# Side-chain recognition between a helical minibinder and TnpB

The starting design is a 75-residue helical minibinder directed at the IS66 family insertion sequence element accessory protein TnpB from Oligoflexus sp. All structures and binding outcomes described here are computed, and none comes from an assay.

Target sequence: MFLDPRSVDVFIYKKPIDCRKAHAGLVQLVNCVLLKEIRGGAIFLFVSRDRKTAKALRFDGSGLAIYHKKMERGKVMQFSFEGQSIPVSADIFMSILSGAEIRLDLKI

Starting design: DKNMLKDIVNLLHYYAKNGRFRDALRLARRAARRFRRLREIARRLREVARAIENGASQAEVLRAIRRFYRAVKRQ

Predicted complex (target, then binder):
Amino acid sequence: MFLDPRSVDVFIYKKPIDCRKAHAGLVQLVNCVLLKEIRGGAIFLFVSRDRKTAKALRFDGSGLAIYHKKMERGKVMQFSFEGQSIPVSADIFMSILSGAEIRLDLKI
Amino acid sequence: DKNMLKDIVNLLHYYAKNGRFRDALRLARRAARRFRRLREIARRLREVARAIENGASQAEVLRAIRRFYRAVKRQ
């Protein structure tokens, strides 16, 4: 299964995940995001507490797929924003998965 | 709940910043209906929707979103 962030909205979930969570646990976390995001095909990015594991969740029409990455070097980036999730561009999503340290500055 | 409203603020802001006004309008309308019992919140969401419907500039839409955000923080 291929994860293509350019064709859909991508959301970063703020709260760290337990690395042991299965599909059902991740779906439960997405249910904290308002208004249909899981079934709309959006990608939801989750990060473990130690920032060494990232999971990206997407409903692709036929099922729920999880992309799982463990960092061998570095850590998945830290986030600072209000709320439980924030939409980001595909470029930012890819930068996060590459281990780049980026601050998300949401000034409204 | 307040966390959901903050997520709506983030998404409205993102849509408006990226010129996705149809998406922003759809979200503002749905959120206003969902939170209709929170009078100030619903009013501010309807203001966002009306600004978009009336062809307001991106800057004007963002100002309406900022007023909605301030209302959310007061909850």

The binder lays its first helix along target residues 82 to 87, where a loop runs into a strand. Binder Asp7 hydrogen-bonds to the backbone of target Gln84 and Ser85, and binder Asn10 to that of target Glu82 and Ser85. Binder Leu11 and Tyr14 rest against target Pro87, while binder Arg20, in the following loop, forms a salt bridge with target Asp9. The fourth helix brings Arg66 and Tyr69 against target Ile108. Each candidate is made from, and compared with, the best design so far, called the working design.

1. Binding after Asn3Asp/Leu11Arg is predicted to be stronger. Binder position 3 touches target Gln84 as before. Arg11 keeps the leucine's contacts with target Phe11 and Pro87 and also reaches target Leu34, hydrogen-bonding to its backbone. Arginine may suit the site because it combines a hydrocarbon stem with a polar tip. Elsewhere, binder Arg26 gains a salt bridge with target Glu37. Both substitutions enter the working design, with their separate contributions unknown.

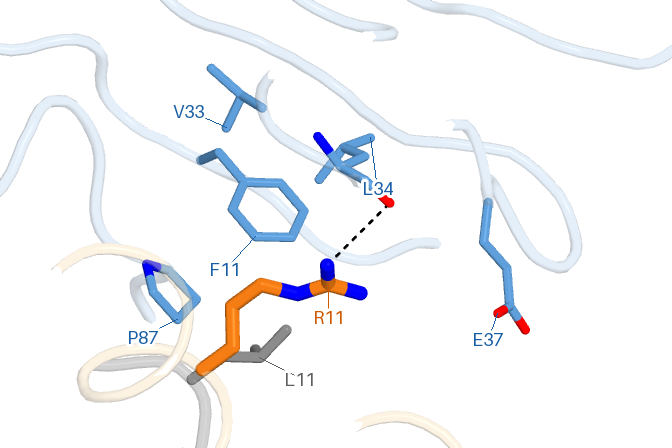
Leu11Arg near target Phe11, Leu34 and Pro87, with the old side chain gray, the new one orange and target residues blue. These views use one predicted model apiece and draw its polar contacts as dashes; the text follows the consensus of the predictions, so the two can differ.

2. Asp3Ala/Asn10Lys on the binder sends predicted binding far down, and no reliable pose emerges. The amide of binder Asn10 can both donate and accept hydrogen bonds at the target backbone. Lysine is longer and can only donate, so it probably cannot reproduce that fit, although the substitution at position 3 may contribute.

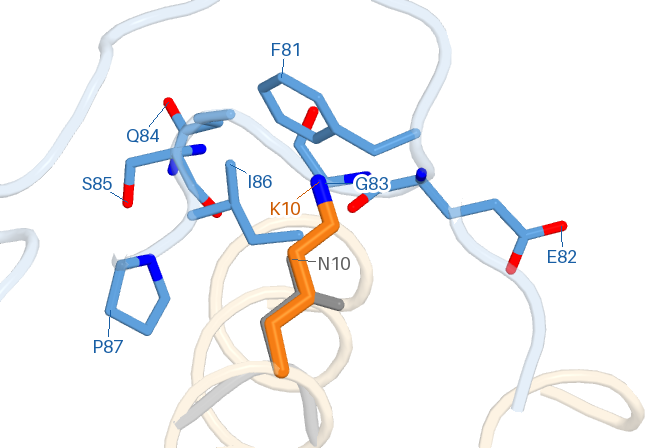
Asn10Lys, overlaid on the earlier pose, beside target Glu82, Ser85 and Ile86.

3. Asp7Ser/Arg11Leu/Tyr14Ala, applied to the working design, yields a far looser predicted binder with no dependable placement. Three binder contacts are disturbed together: Asp7 with target Gln84 and Ser85, Arg11 with the backbone of target Leu34, and Tyr14 with target Pro87 and Val88. Each replacement is shorter, and any of them could fall short of its partner.

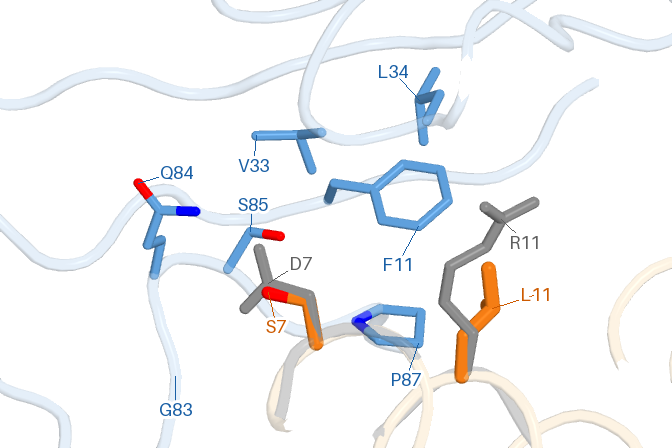
Asp7Ser and Arg11Leu, overlaid on the earlier pose, near target Leu34, Gln84 and Ser85.

4. Binding after Ile8Leu/Tyr14Trp is computed to be much weaker. Binder position 8 still touches target Leu35, and Trp14 adds target Ser89 to the tyrosine's contacts. However, binder Arg11 leaves target Pro87 and lies near the like charge of target Lys36, and binder Arg26 loses its salt bridge. These neighboring changes may cost more than the larger ring gains.

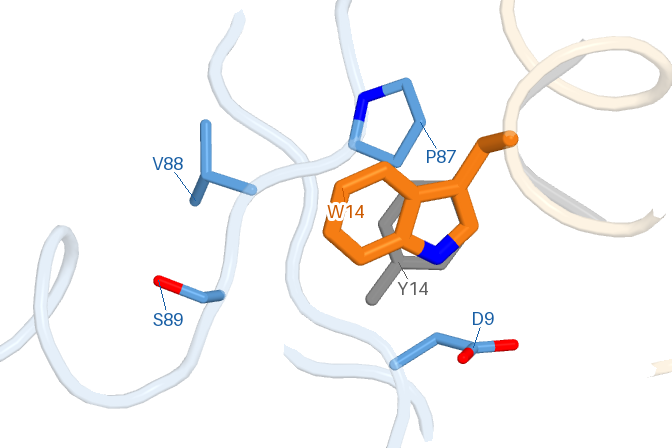
Tyr14Trp beside target Pro87, Val88 and Ser89.

5. With Asn10Tyr/Arg20Leu/Arg30Tyr on the binder, predicted binding falls steeply and the complex becomes uncertain. All three original side chains make polar contacts: Asn10 with the backbone of target Glu82 and Ser85, Arg20 with target Asp9, and Arg30 with the backbone of target Leu35. Leucine cannot form a salt bridge, and bulky tyrosines are unlikely to preserve the hydrogen-bond geometry.

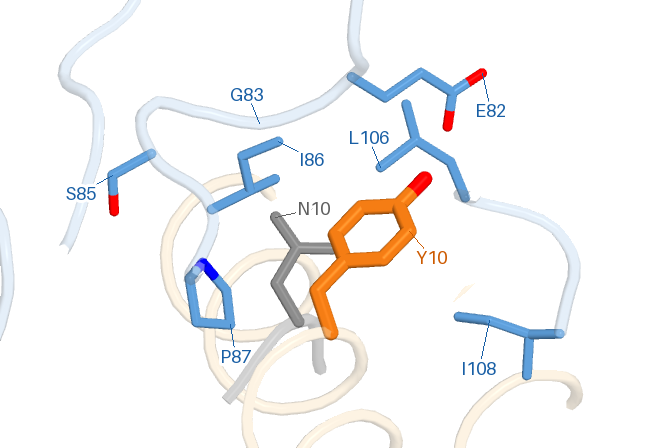
Asn10Tyr among target Glu82, Ser85, Ile86 and Ile108.

6. Asp3His/Asp7Glu/Tyr69His yields a much looser binder in the model, without a settled pose. Glutamate keeps the charge of binder Asp7, but its extra methylene may carry the carboxylate out of register with the target backbone. The histidines also replace residues that touch target Gln84, Glu82 and Ile108, so the loss cannot be assigned to one position.

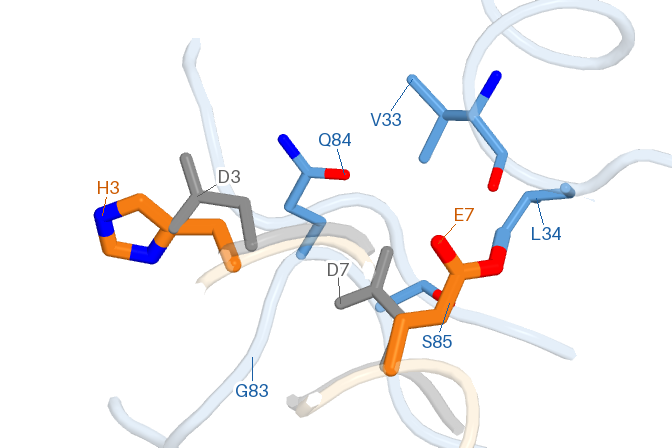
Asp7Glu and Asp3His near target Gly83, Gln84 and Ser85.

7. Binding after Asp1Ser/Arg11Asp is expected to be stronger. Binder position 1 has no lasting contact with the target in either form. Asp11 gives up the arginine's packing and backbone hydrogen bond for a salt bridge with target Lys36, and the bridge from binder Arg26 to target Glu37 disappears. Complementing the lysine's charge may be worth more than the lost contacts. Both substitutions are carried forward.

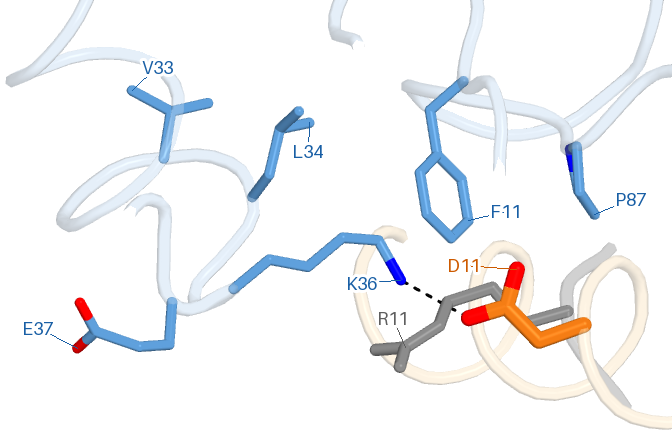
Arg11Asp near target Phe11, Leu34, Lys36 and Glu37.

8. Asp3Asn/Asp11Val on the binder puts predicted binding far below the working design. Asn3 still touches target Gln84, while Val11 lies against target Phe11 and Pro87 in place of pairing with target Lys36. Binder Asp7 also loses a hydrogen bond to target Gln84, and binder Met4 and Asn10 lose packing. The new nonpolar contact appears to be poor compensation.

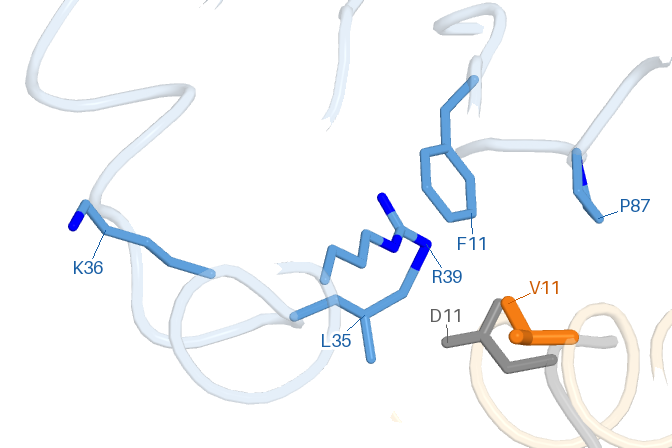
Asp11Val near target Phe11, Lys36 and Pro87.

9. Applying Asp3Asn/Asp11Tyr/Tyr14Met yields a far looser predicted binder whose position on the target is unresolved. Binder position 11 loses the charge that pairs with target Lys36, and a flexible chain replaces the flat ring over target Pro87 and Val88. Either change could plausibly unsettle the first helix.

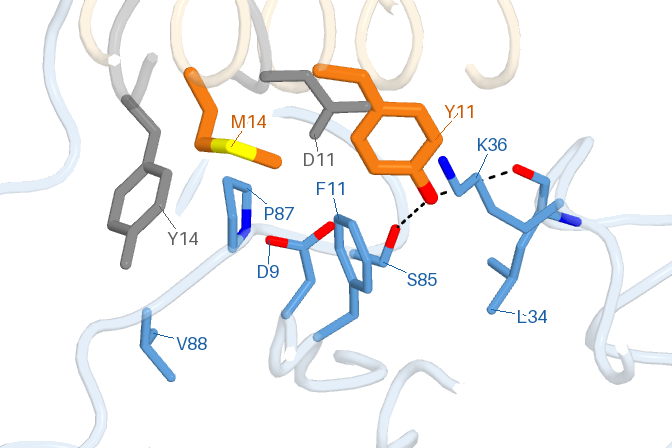
Asp11Tyr and Tyr14Met near target Lys36, Pro87 and Val88.

10. Binding after Asp7Leu/Asn10Glu/Asp11Ala is predicted to be far weaker, with no trustworthy pose. On the binder, the Leu7 side chain cannot hydrogen-bond, Glu10 lacks the amide donor, and Ala11 cannot pair with target Lys36. Together they probably dismantle the polar center of the interface.

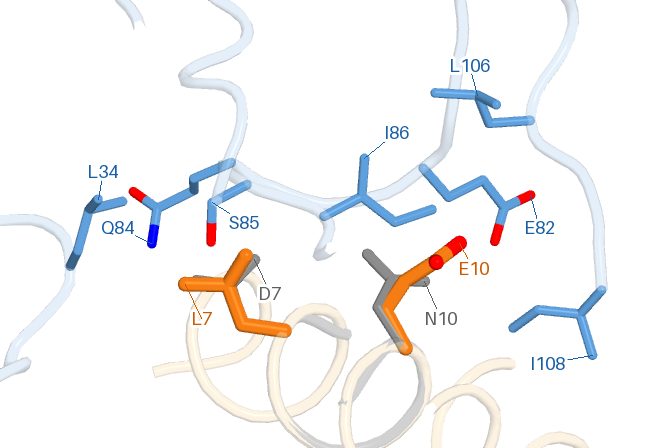
Asp7Leu and Asn10Glu, overlaid on the earlier pose, beside target Glu82, Gln84 and Ser85.

11. Lys6Phe/Val9Ala/Arg66Tyr on the binder moves computed binding up. Where Lys6 touches only target Gly83, Phe6 also covers target Glu82, suggesting that a flat ring fits this loop. Ala9 draws back from target Ile108, which binder position 66 only grazes before and after. Binder Tyr69 loses its hydrogen bond to target Glu82. All three substitutions join the working design, and the gain belongs to them as a group.

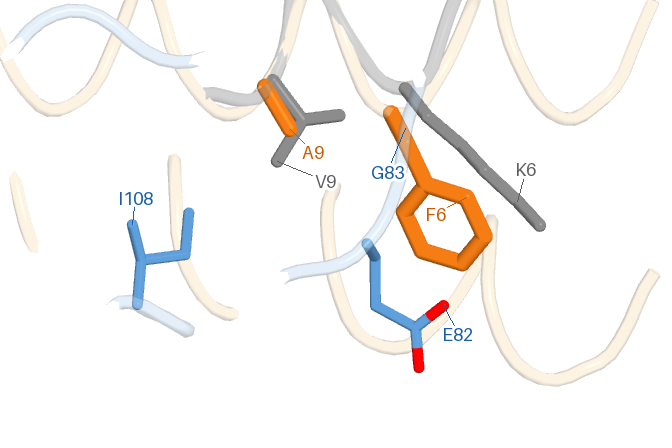
Lys6Phe and Val9Ala beside target Glu82, Gly83 and Ile108.

12. Ala9Val/Asp11Tyr, applied to this design, yields a much looser predicted binder. Binder position 9 remains at the fringe of target Ile108. Tyr11 contacts target Phe11, Leu34, Ser85 and Pro87 and hydrogen-bonds to the serine, but the bridge to target Lys36 is gone, as is a hydrogen bond from binder Asp7 to target Gln84. Broader contact seems not to replace the charge pair.

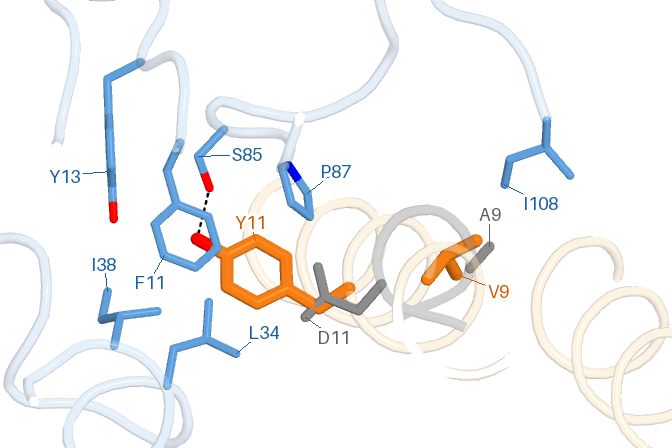
Asp11Tyr and Ala9Val near target Phe11, Ser85, Pro87 and Ile108.

13. Binding after Tyr14Ala/Arg34Val is modelled as far weaker, and the binder cannot be placed with confidence. In the working design, binder Arg34 only brushes target Leu35, whereas Tyr14 covers target Pro87 and Val88. Loss of the ring is a plausible explanation, though it is not tested alone.

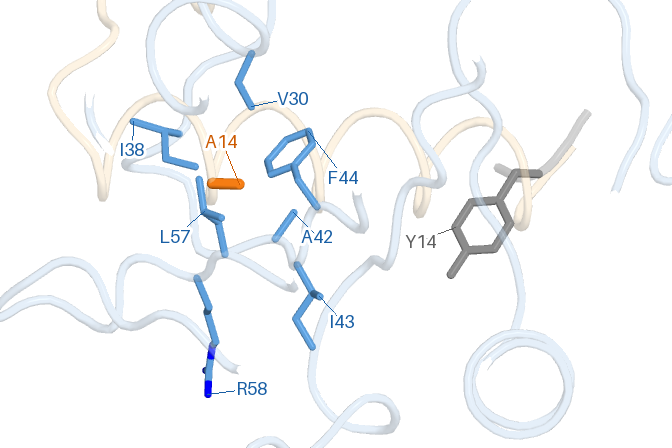
Tyr14Ala, overlaid on the earlier pose, with target Val30, Ile38, Phe44 and Leu57.

14. With Asp11Tyr/Arg20Lys on the binder, predicted binding drops sharply. Lys20 preserves the salt bridge with target Asp9. Tyr11 hydrogen-bonds to target Ser85 and the backbone of target Leu34, and even touches target Lys36, but offers it no opposite charge. As in candidate 12, binder Asp7 loses a hydrogen bond to target Gln84, which supports the inference that tyrosine suits position 11 less well than aspartate.

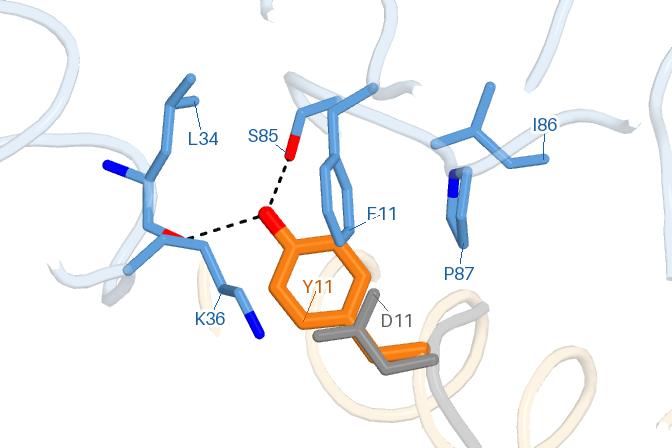
Asp11Tyr among target Phe11, Leu34, Lys36 and Ser85.

15. Asp3Asn/Asn10Asp yields a far looser binder by prediction, with no well-defined pose. Binder Asn3 is compatible with a defined pose in the starting design and candidate 8, which casts suspicion on position 10. Aspartate has nearly the shape of asparagine, but lacks its donor group and would bring a negative charge close to the target's backbone carbonyls.

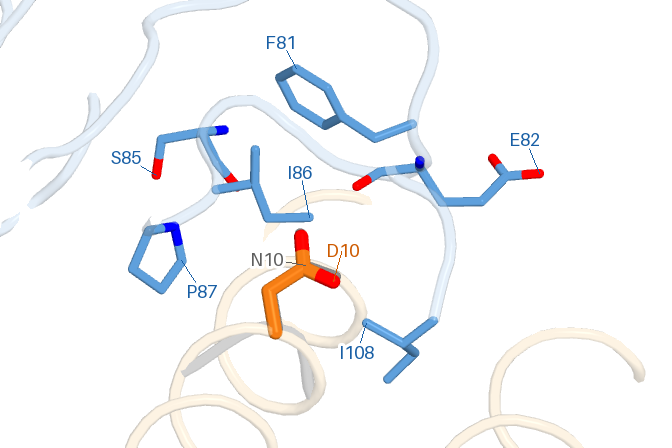
Asn10Asp, overlaid on the earlier pose, beside target Glu82, Ser85 and Ile86.

16. Binding after Phe6His/His13Val/Arg20His is computed to be much weaker. His6 keeps contact with target Glu82 but loses Gly83, and Val13 still touches target Ile108. His20, shorter than arginine and mostly uncharged, makes no bridge to target Asp9. Binder Tyr14 and Tyr69 also lose some packing, so the decline may reflect several losses across the interface.

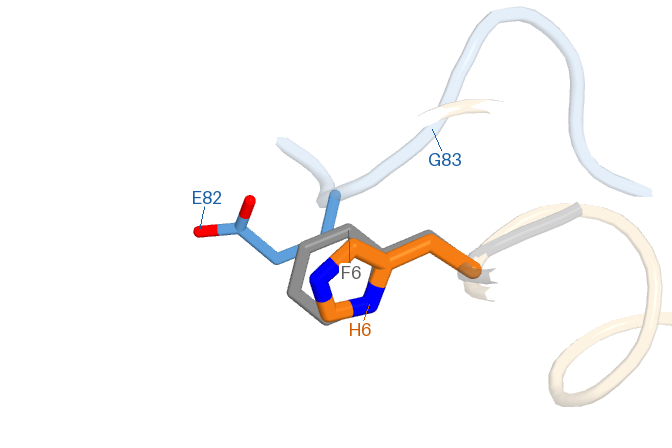
Phe6His beside target Glu82 and Gly83.

17. Asp11Gly/Tyr66Arg on the binder brings predicted binding down. Binder position 66 stays marginal to target Ile108, while Gly11 forfeits the bridge to target Lys36 and scarcely reaches target Pro87. The decline is smaller than in candidates with valine or tyrosine at position 11. The contacts do not explain that difference, and the accompanying substitutions vary.

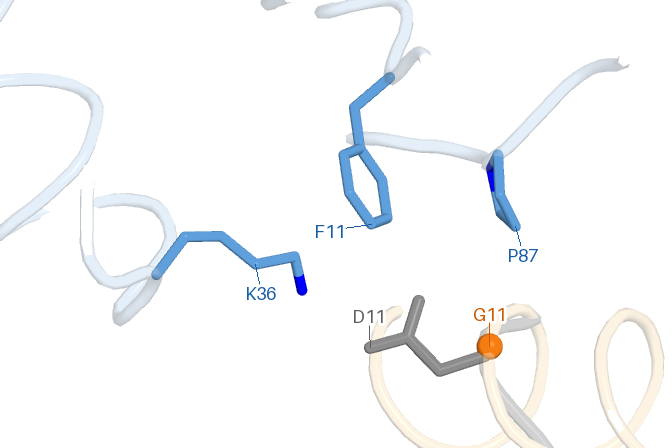
Asp11Gly near target Phe11, Lys36 and Pro87.

18. Phe6Gly/Tyr14Thr, applied to the working design, yields a far looser predicted binder of uncertain orientation. The first helix loses one ring against target Glu82 and Gly83 and another against target Pro87 and Val88. Glycine and threonine are also relatively poor helix formers, which may compound the lost packing.

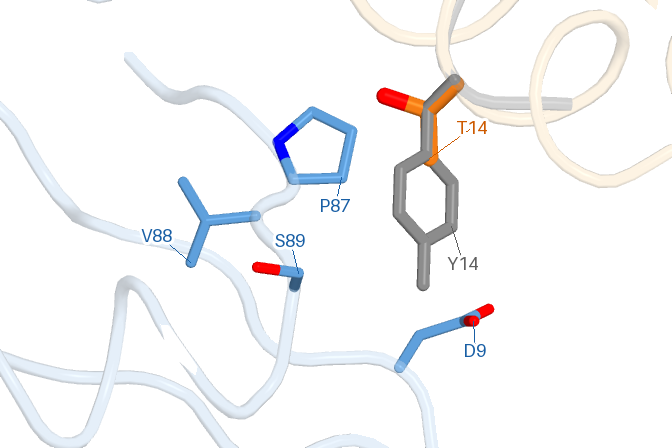
Tyr14Thr, overlaid on the earlier pose, beside target Pro87, Val88 and Ser89.

The best design overall is candidate 11, which carries Asp1Ser/Asn3Asp/Lys6Phe/Val9Ala/Leu11Asp/Arg66Tyr relative to the start. Its interface is modelled with confidence, and its predicted binding is far stronger than that of the starting design.

Final design: SKDMLFDIANDLHYYAKNGRFRDALRLARRAARRFRRLREIARRLREVARAIENGASQAEVLRAIYRFYRAVKRQ

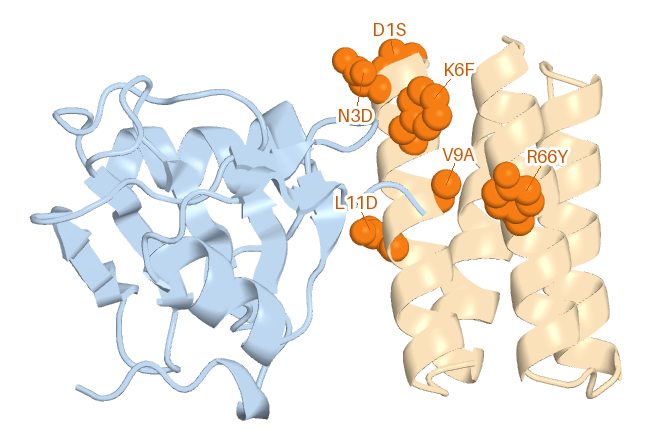
The final complex, with the target pale blue, the binder pale orange and the side chains that differ from the start as orange spheres.

Against this target, the predictions favor a helix that meets the backbone of target Glu82, Gln84 and Ser85 with short polar side chains: aspartate at binder position 7 and asparagine at position 10. Every candidate that alters either loses its reliable pose, even with substitutions as conservative as Asp7Glu or Asn10Asp. At binder position 11 they favor aspartate, paired with target Lys36, over side chains that touch more of the surface.

Around this polar center, the favored binder has Tyr14 over target Pro87 and Val88, Phe6 against target Glu82 and Gly83, and a long, positively charged side chain at position 20 to reach target Asp9. Binder Asp3, Met4, His13 and Tyr69 supply further packing, while positions 1, 9 and 66 make little or no direct contact. The predictions argue against uncharged residues at position 11, changes of length or hydrogen-bonding character at positions 7 and 10, and either shrinking or enlarging Tyr14. Because every candidate combines substitutions, these preferences are inferences, best supported where the same pattern recurs.